Fitting a nanobody to SKIP19

The surface covered by this nanobody was a largely helical patch on SKIP19, an F-box protein from Arabidopsis thaliana. It was rich in arginine and lysine, with scattered acidic groups and a hydrophobic area of leucine, isoleucine and methionine. Every structure and binding outcome described here was computed, and none came from an experiment.

Target sequence: MASSSSPPAAMEVGESTNWTELPPELTSAILHRLGAIEILENAQKVCRSWRRVCKDPSMWRKIDMHNLGDLDDMDYNLEIMCRHAVDRSQGGLVDIGIWYFGTVDLLNYIAHRSSNLRSLRLIRCSQITDDGFVEAVVKLPLEELELSYCSFSVESLRVVGQCCLNMKTLKLNKHPQKENDDDALAIAETMPKLRHLQLCGNGLSDTGLNAILDNCSNLEHLDLRRCFNVNLVGDLQKRCFESVKVVRHPNDSIHDIDIGSSEDEDPYDFSDIDLMSGDDDFEGYYDFSGASDFSDYDQFDF

Starting nanobody sequence: QVQLQESGGGLVQAGGSLRLSCAASGFEFDYYAMGWYRQAPGKEREFVATISSGGSTYYADSVKGRFTISRDNAKNTVYLQMNSLKPEDTAVYYCAADWGSEYEDYDYWGQGTQVTVSS

Predicted complex (target, then binder):
Amino acid sequence: MASSSSPPAAMEVGESTNWTELPPELTSAILHRLGAIEILENAQKVCRSWRRVCKDPSMWRKIDMHNLGDLDDMDYNLEIMCRHAVDRSQGGLVDIGIWYFGTVDLLNYIAHRSSNLRSLRLIRCSQITDDGFVEAVVKLPLEELELSYCSFSVESLRVVGQCCLNMKTLKLNKHPQKENDDDALAIAETMPKLRHLQLCGNGLSDTGLNAILDNCSNLEHLDLRRCFNVNLVGDLQKRCFESVKVVRHPNDSIHDIDIGSSEDEDPYDFSDIDLMSGDDDFEGYYDFSGASDFSDYDQFDF
Amino acid sequence: QVQLQESGGGLVQAGGSLRLSCAASGFEFDYYAMGWYRQAPGKEREFVATISSGGSTYYADSVKGRFTISRDNAKNTVYLQMNSLKPEDTAVYYCAADWGSEYEDYDYWGQGTQVTVSS
């Protein structure tokens, strides 16, 4: 129920604006800033003018289903709402972000109806199988893919790279991993057109990074934050700065990473020590060299 | 594919009753508001009744007390019980479905069923 009270940020009391009388073009500009939930639950109910704008397929070329992840407490089903939003796009959907509630059935719904989808963002979607993900995604002309805090295999990533030949942006964010170059090698082998690569928390080593630099010659932005098995010094550092316009270092701040339902879900959050209790028999804090509390938990200072 | 199929229309004498049904498919019926609208020849389509996904009902003043909207989520069907019918109720009746809007431009519409009330 928490999302039902989201205020329309552009229409604060102190503005003395009768927003129900705005021209449609201005209304559209304001409403384009809202996520799908806010539009469907609130903005489309304000007046007939706003309803008409909210129903226009051009409003649904990009769908942002950002939410706080408290799915059991809502009066509505986000998966069903997302299907409705996709219907409103009338086949024109090019960019969709899904947080928490993604399923194989939803991905198939989107893929069947959105043949021009260029950008897919999945954040903390734990219910999607590798096979279901691959089956849905290989049909799509993706140029941008985000998989943040999802548990897809390297083989799934390899198949996506082999089938989505115009991949230009990849964000593959994980809780800090022990050394493993498999993702880096799959990216190097299958995604030579990448311009933007974000690998927060990846286990790649200098070997994996060199493979990416060898094969992704168009790379403009490389984000290696929390890649604690990369030693970005000497020749490798020089190679990165000569080849890539913007490089984020393993120890750089992560405050600006969009990681889920809110920025206050700090990726450092190992507050759930219970995650380590029985099924986590190694130090879930690999490469902790300080009090950074690099944890894959969602603790806040409440 | 979304489909709304109305039934139950027909010819009835003034003072009589009819029950309209609308079978829905192609969407998750339980999460949608359902409504009935009508259009008489030469007039604009007008609101008759709506029922929210939670069962709350609202009626046009012209039918309040005479018409009852209800829904059966197990059968994906919305009903309009029309009692004390008047010649002025003669129209094509349309079933509609929407995500929470009260306005006449609902997202999904049926093809309509004719109701004719003779004096």
């Amino acid at each position: 129920m928490a999302s039902s009270s989201s205020p329309p940020a552009a229409m604060e009391v102190g503005e003395s604006t009768n927003w129900t009388e705005l021209p449609p073009e201005l209304t559209s500009a304001i409403l384009h800033r809202l996520g799908a939930i806010e539009i469907l639950e609130n903005a489309q109910k304000v007046c007939r003018s706003w309803r008409r704008v909210c129903k226009d397929p051009s409003m649904w070329r990009k769908i942002d289903m950002h939410n706080l992840g408290d799915l059991d407490d809502m009066d509505y089903n986000l998966e069903i709402m997302c299907r409705h939003a996709v219907d409103r796009s009338q086949g024109g959907l090019v960019d969709i972000g899904i947080w928490y509630f993604g399923t194989v059935d939803l991905l198939n719904y989107i893929a069947h109806r959105s043949s021009n989808l260029r950008s897919l963002r999945l954040i903390r979607c734990s219910q999607i199988t590798d096979d279901g993900f691959v089956e849905a995604v290989v049909k799509l002309p993706l140029e941008e893919l985000e998989l943040s805090y999802c548990s897809f295999s390297v083989e799934s990533l390899r198949v996506v790279g082999q089938c989505c030949l115009n991949m230009k942006t990849l964000k593959l964010n994980k809780h800090p991993q022990k050394e493993n170059d498999d993702d880096a090698l799959a990216i190097a082998e299958t995604m030579p057109k990448l311009r933007h690569l974000q690998l927060c928390g990846n286990g790649l080593s200098d070997t994996g990074l060199n493979a990416i630099l060898d094969n992704c010659s168009n790379l403009e932005h490389l984000d290696l934050r929390r890649c604690f098995n990369v030693n970005l010094v000497g020749d490798l550092q020089k190679r990165c700065f000569e080849s890539v316009k913007v490089v984020r270092h393993p120890n750089d701040s992560i405050h600006d990473i969009d990681i889920g339902s809110s920025e206050d879900e700090d990726p450092y959050d190992f507050s759930d020590i219970d995650l380590m209790s029985g099924d986590d028999d190694f130090e879930g804090y690999y490469d902790f060299s300080g009090a950074s509390d690099f944890s894959d938990y969602d603790q806040f200072d409440f | 594919q979304v489909q709304l199929q109305e039934s139950g229309g027909g010819l009835v004498q003034a003072g009589g009753s009819l029950r309209l049904s609308c079978a829905a498919s192609g969407f998750e019926f339980d999460y949608y508001a359902m409504g009935w609208y009508r259009q008489a020849p030469g007039k604009e389509r007008e609101f008759v009744a709506t029922i929210s996904s939670g069962g709350s009902t609202y009626y046009a003043d012209s039918v309040k007390g005479r018409f009852t909207i209800s829904r059966d989520n197990a059968k994906n069907t919305v009903y309009l019980q029309m009692n004390s019918l008047k010649p002025e109720d003669t129209a094509v009746y349309y079933c509609a479905a929407d995500w929470g809007s009260e306005y006449e431009d609902y997202d999904y519409w049926g093809q309509g069923t004719q109701v004719t009330v003779s004096s």

The 119-residue binder met the target through its first and third binding loops, CDR1 and CDR3. In CDR1, E28, Y31 and Y32 lay along target N77, I80 and H84. In CDR3, W99 rested on the hydrophobic area, while acidic side chains paired with target arginines. Each trial applied one or more swaps to the best design so far, called the template, and was judged against it.

In trial 1, the F27R+E28T variant was predicted to bind more strongly than the starting design. In CDR1, F27 had made no lasting contact, whereas arginine lay against target R83, formed a salt bridge with target D87 and hydrogen-bonded to target Y109. Threonine preserved the contact with target I80. The long, charged arginine offered a plausible explanation, although this trial alone could not separate the swaps. Both entered the template.

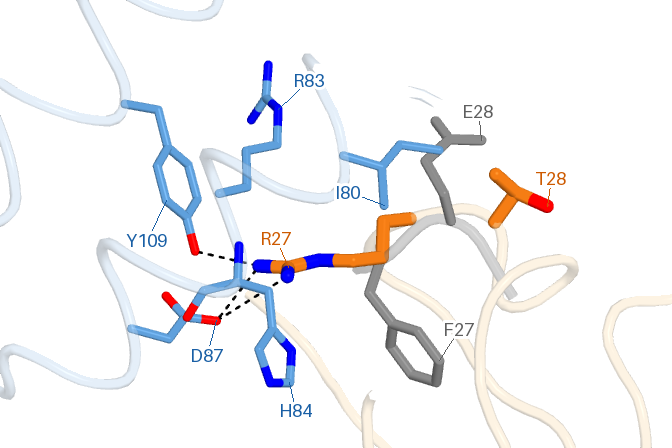
F27R+E28T beside target I80, R83, D87 and Y109, with the earlier binder overlaid on the new pose, old side chains gray, new ones orange and target residues blue. Only one of the repeated predictions is pictured each time, with dashes for its possible hydrogen bonds; the text counts only contacts that most of the models share.

In trial 2, the computed effect of T28M+Y31K+Y58K on binding was severely detrimental. Methionine still touched target I80. Lysine at binder position 31 kept target Y76 and hydrogen-bonded to target N77, but lacked the tyrosine's contact with I80. Position 58, in CDR2, stayed out of the interface. Binder R27 also lost its links to target R83, D87 and Y109, which may explain much of the cost. The template was kept.

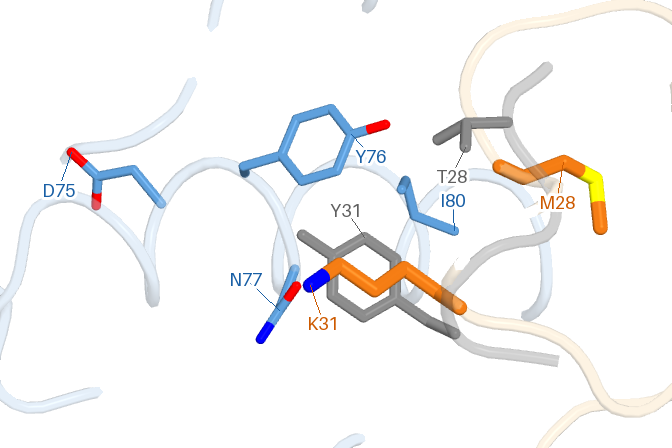
Y31K and T28M with target D75, Y76, N77 and I80.

For trial 3, the model suggested that R27F left affinity far lower than before. No reliable pose emerged, so the new contacts could not be read. Because only one residue changed, this reversal showed how much the template depended on R27, probably because phenylalanine could not replace its polar bonds to target D87 and Y109. Arginine stayed.

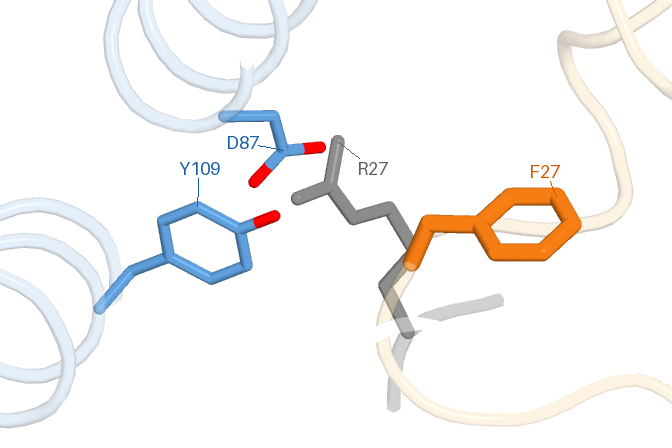
R27F with target D87 and Y109, the earlier binder overlaid on the new pose.

Trial 4 gave reason to expect that R27Y+T28D made binding much weaker. Tyrosine still lay against target R83 but bonded to neither D87 nor Y109 of the target, and the short aspartate only grazed target I80. Packing at binder position 27 seemed a poor substitute for charge pairing, though the aspartate may have shared the blame. Neither swap was kept.

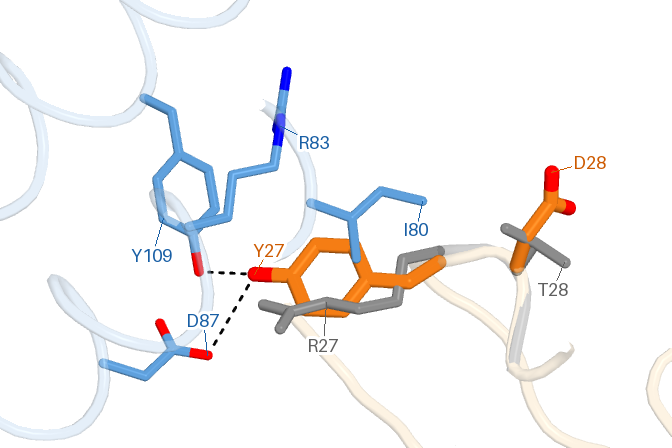
R27Y+T28D with target I80, R83, D87 and Y109, the earlier binder overlaid on the new pose.

In trial 5, the R27D+Y32N+D98R variant was predicted to bind far more weakly than the template. It could not be placed with confidence and was discarded. Previously, binder R27 had paired with target D87, binder D98 with target R51 and R88, and the binder's Y32 ring had covered target I80 and H84. Reversing both charges could have turned attraction into repulsion, but no single swap could be held responsible.

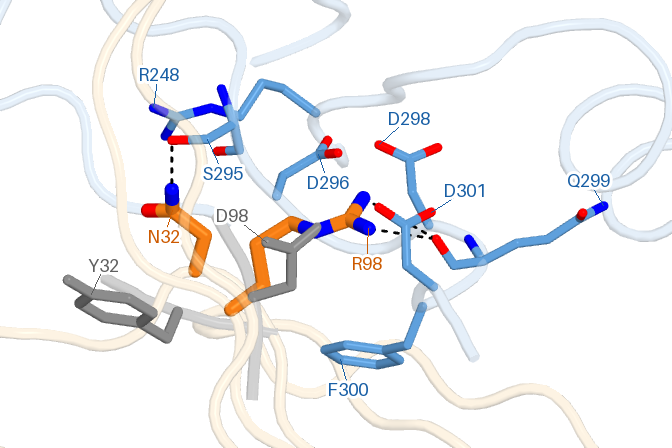
D98R and Y32N with target R248, D296, D298 and F300, the earlier binder overlaid on the new pose.

In trial 6, the modelled effect of T28E+G100D+E102S was favorable. The restored E28 only brushed target I80. In CDR3, G100 had made glancing contacts, whereas aspartate settled against target K45, which binder position 102 scarcely touched before or after. An acid near lysine may have suited this basic surface, although no salt bridge appeared. All three swaps were carried forward, their separate contributions unknown.

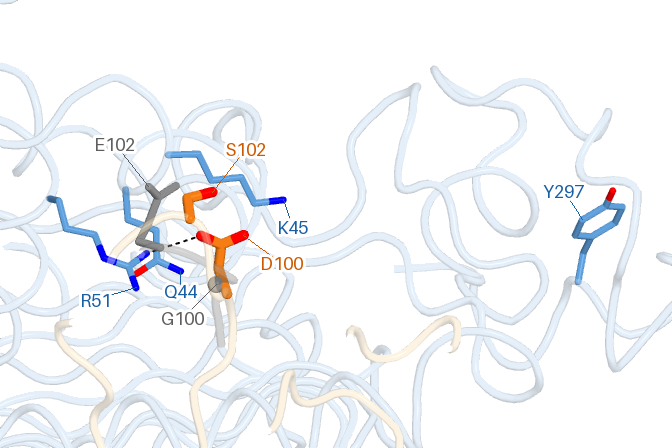
G100D and E102S with target Q44, K45, R51 and Y297.

For trial 7, the model suggested that Y31W probably lowered affinity. Tryptophan touched target Y76, N77 and I80 just as tyrosine had, so the contacts did not explain the difference. The template retained tyrosine.

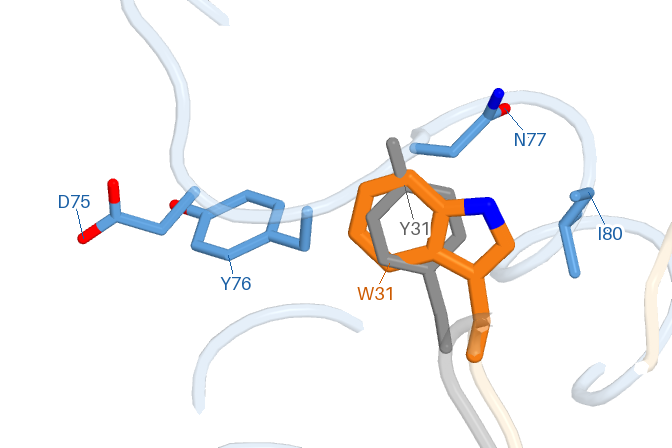
Y31W with target D75, Y76, N77 and I80.

In trial 8, Y58N was expected to make binding neither appreciably stronger nor weaker. Neither side chain engaged the target steadily from this CDR2 position, and the contacts that came and went elsewhere had little apparent net effect. The swap was not adopted.

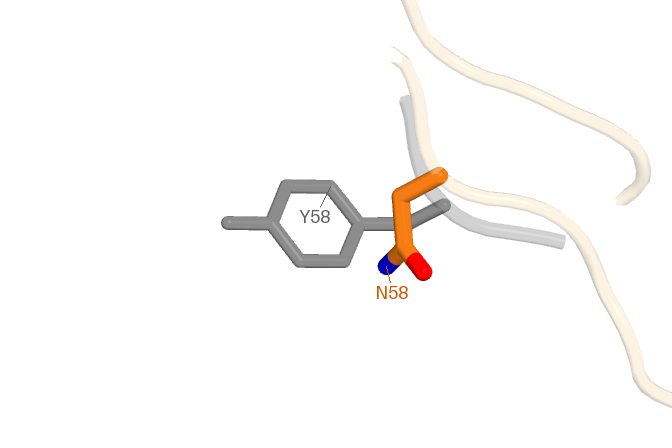
Y58N, with no target residue near enough to be drawn.

In trial 9, the D105Q variant had a weaker predicted hold on the target than the template. In CDR3, glutamine still lay against target R51 and K55 and made backbone hydrogen bonds to them, but the aspartate's salt bridge to R51 was gone. The lost charge was the likely cause, and new contacts from binder S102 and Y103 did not appear to compensate. Aspartate remained.

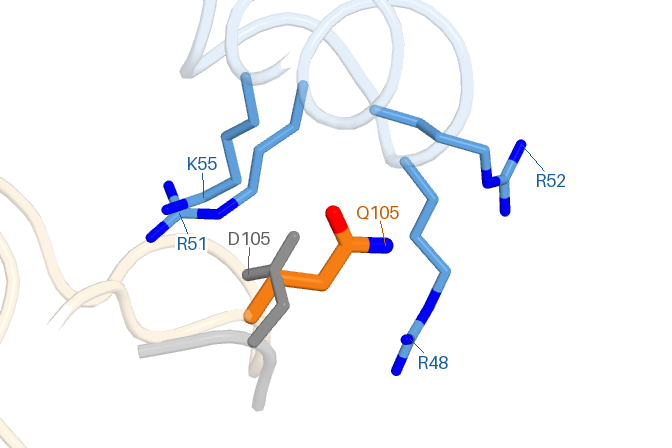
D105Q with target R48, R51, R52 and K55.

In trial 10, the computed effect of S53R+Y58N+S101A was detrimental. The new arginine reached from CDR2 to form a salt bridge with target E41, while binder positions 58 and 101 had no stable contacts before or after. Meanwhile, binder R27 traded its bonds to target D87 and Y109 for a salt bridge with target E79, close to the like charge of target R83. That rearrangement may have outweighed the gain, and the swaps were dropped.

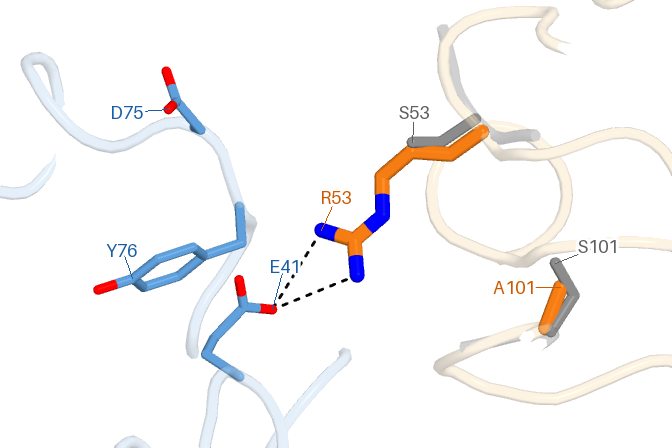
S53R and S101A with target E41, D75 and Y76.

For trial 11, the model suggested that S101T raised affinity. Serine at this CDR3 position had lacked a steady partner, whereas threonine rested against target R51. Its extra methyl group plausibly supplied packing while the hydroxyl was preserved: arginine offers a surface to lean on as well as a charge. T101 joined the template.

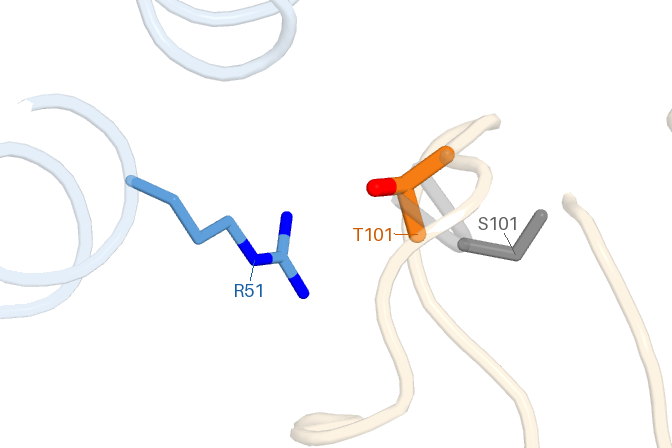
S101T with target R51, the earlier binder overlaid on the new pose.

Trial 12 gave reason to expect that G26E+E104G+Y106F weakened binding. In CDR1, E26 gained a salt bridge to target R83. In CDR3, E104 and Y106 had touched the target only lightly, and their replacements did no more. However, the pose shifted, separating binder Y31, W99 and T101 from target I80, H84 and R51, respectively. Glycine might have loosened the loop, but that was not tested separately. The template stood.

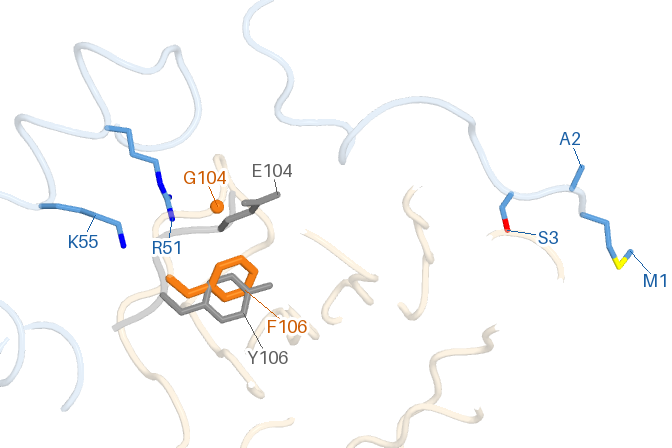
E104G and Y106F with target M1, S3, R51 and K55.

In trial 13, the G26E variant was predicted to bind more strongly than the template. Where glycine had made no lasting contact, glutamate paired with target R83 and lay against target Y109, apparently supplying both the reach and the charge for that spot. It was adopted. The preceding loss therefore seemed to stem from adding E104G, Y106F or both, which had masked a useful swap.

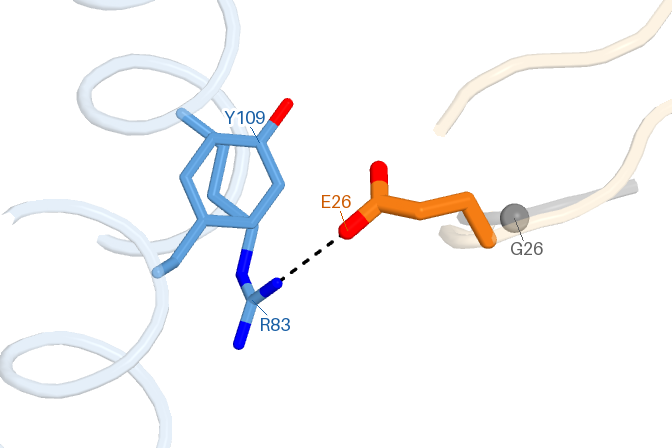
G26E with target R83 and Y109.

In trial 14, the modelled effect of S53R+S102P was roughly neutral. Arginine again paired with target E41, but sat near the positive charge of target K45. Proline pressed against that lysine and binder D100 formed a salt bridge to it, while binder Y32 lost target I80. Gains and costs may have cancelled, and neither swap was retained.

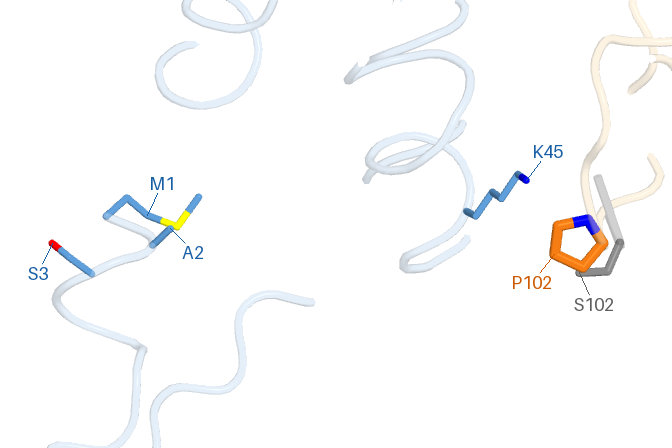
S102P with target M1, A2, S3 and K45.

For trial 15, the model suggested that W99V+T101F left affinity far lower, and it gave no dependable pose. Binder W99 had spanned target L40, I80, M81 and H84 and hydrogen-bonded to target E41. Valine had neither that breadth nor a side-chain donor. Phenylalanine, in turn, put a bulky ring where threonine had touched and hydrogen-bonded to target R51. Either change could have been costly, and both were rejected.

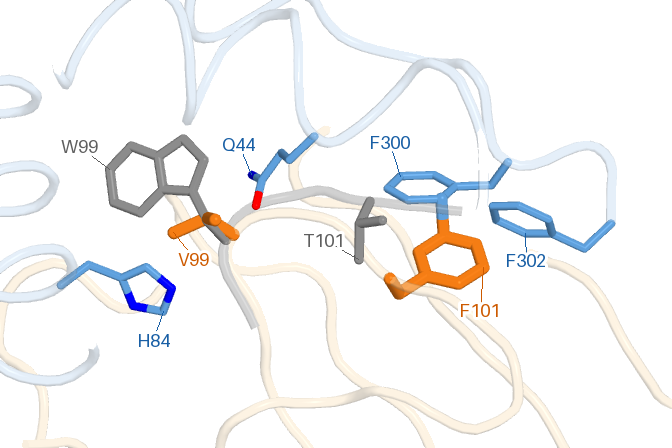
W99V+T101F with target Q44, H84, F300 and F302, the earlier binder overlaid on the new pose.

In trial 16, A33T+G54S was expected to leave binding about where it was. These positions, in CDR1 and CDR2, had no persistent target contact with either the old or the new residues, which was consistent with the result despite small changes elsewhere. The template did not change.

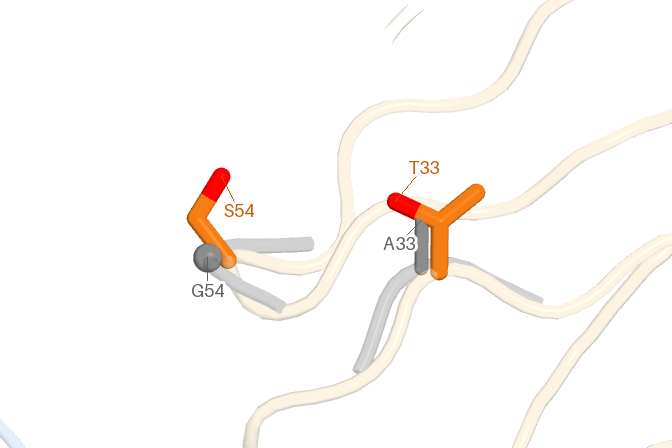
A33T+G54S, with no target residue near enough to be drawn.

In trial 17, the S53R+Y58N variant was predicted to bind about as strongly as the template. Binder R53 once more met both attraction from target E41 and a like charge at target K45, while binder position 58 lost a faint contact with target M1. The pair was not kept. Its neutrality cast suspicion on S101A in trial 10, although the templates differed.

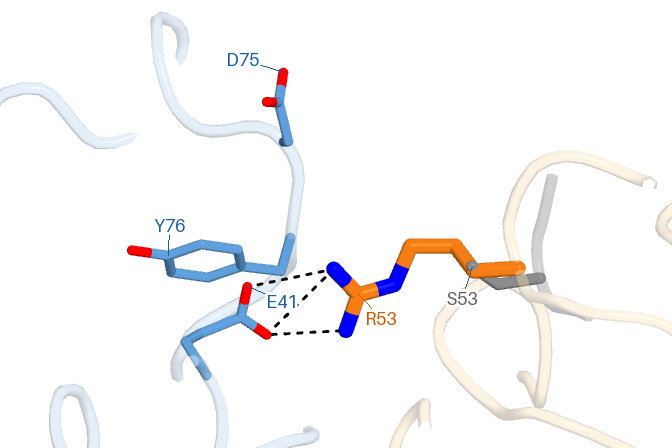
S53R with target E41, D75 and Y76.

The best design overall came from trial 13 and differed from the start by G26E+F27R+G100D+S101T+E102S. It was predicted to bind far better than the starting nanobody, with a confidently modelled interface.

Final nanobody sequence: QVQLQESGGGLVQAGGSLRLSCAASEREFDYYAMGWYRQAPGKEREFVATISSGGSTYYADSVKGRFTISRDNAKNTVYLQMNSLKPEDTAVYYCAADWDTSYEDYDYWGQGTQVTVSS

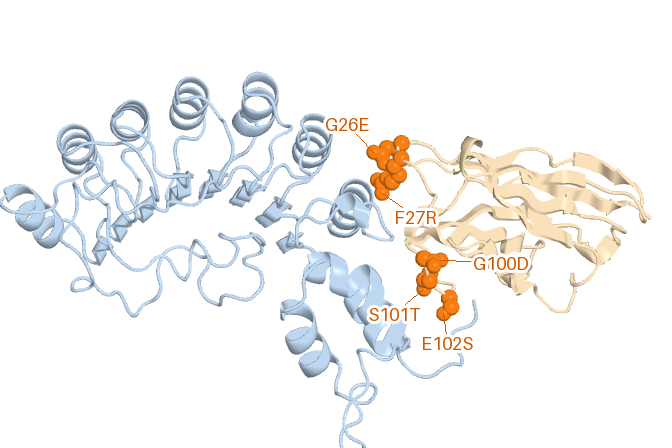
The whole final complex, with the target pale blue, the binder pale orange and side chains that differ from the start as orange spheres.

Taken together, the predictions favored a binder that matched SKIP19's charges locally. In CDR1, that meant glutamate at 26 for target R83 and arginine at 27 for target D87 and Y109, with tyrosines at 31 and 32 covering the stretch from target D75 to H84. In CDR3, it meant a broad tryptophan at 99 on the hydrophobic area, a compact threonine at 101 against target R51, and acids at 98, 104, 105 and 107 facing target R48, R51, K55 and R88. Binder Y103 and Y108 added aromatic packing, though neither was varied.

The predictions disfavored replacing binder R27, drawing it away from target D87, or neutralizing binder D105, as well as combinations that removed the rings at binder positions 31, 32 or 99. Swaps in CDR2 brought no evident benefit, and a new salt bridge seemed most useful when it left the established contacts in place.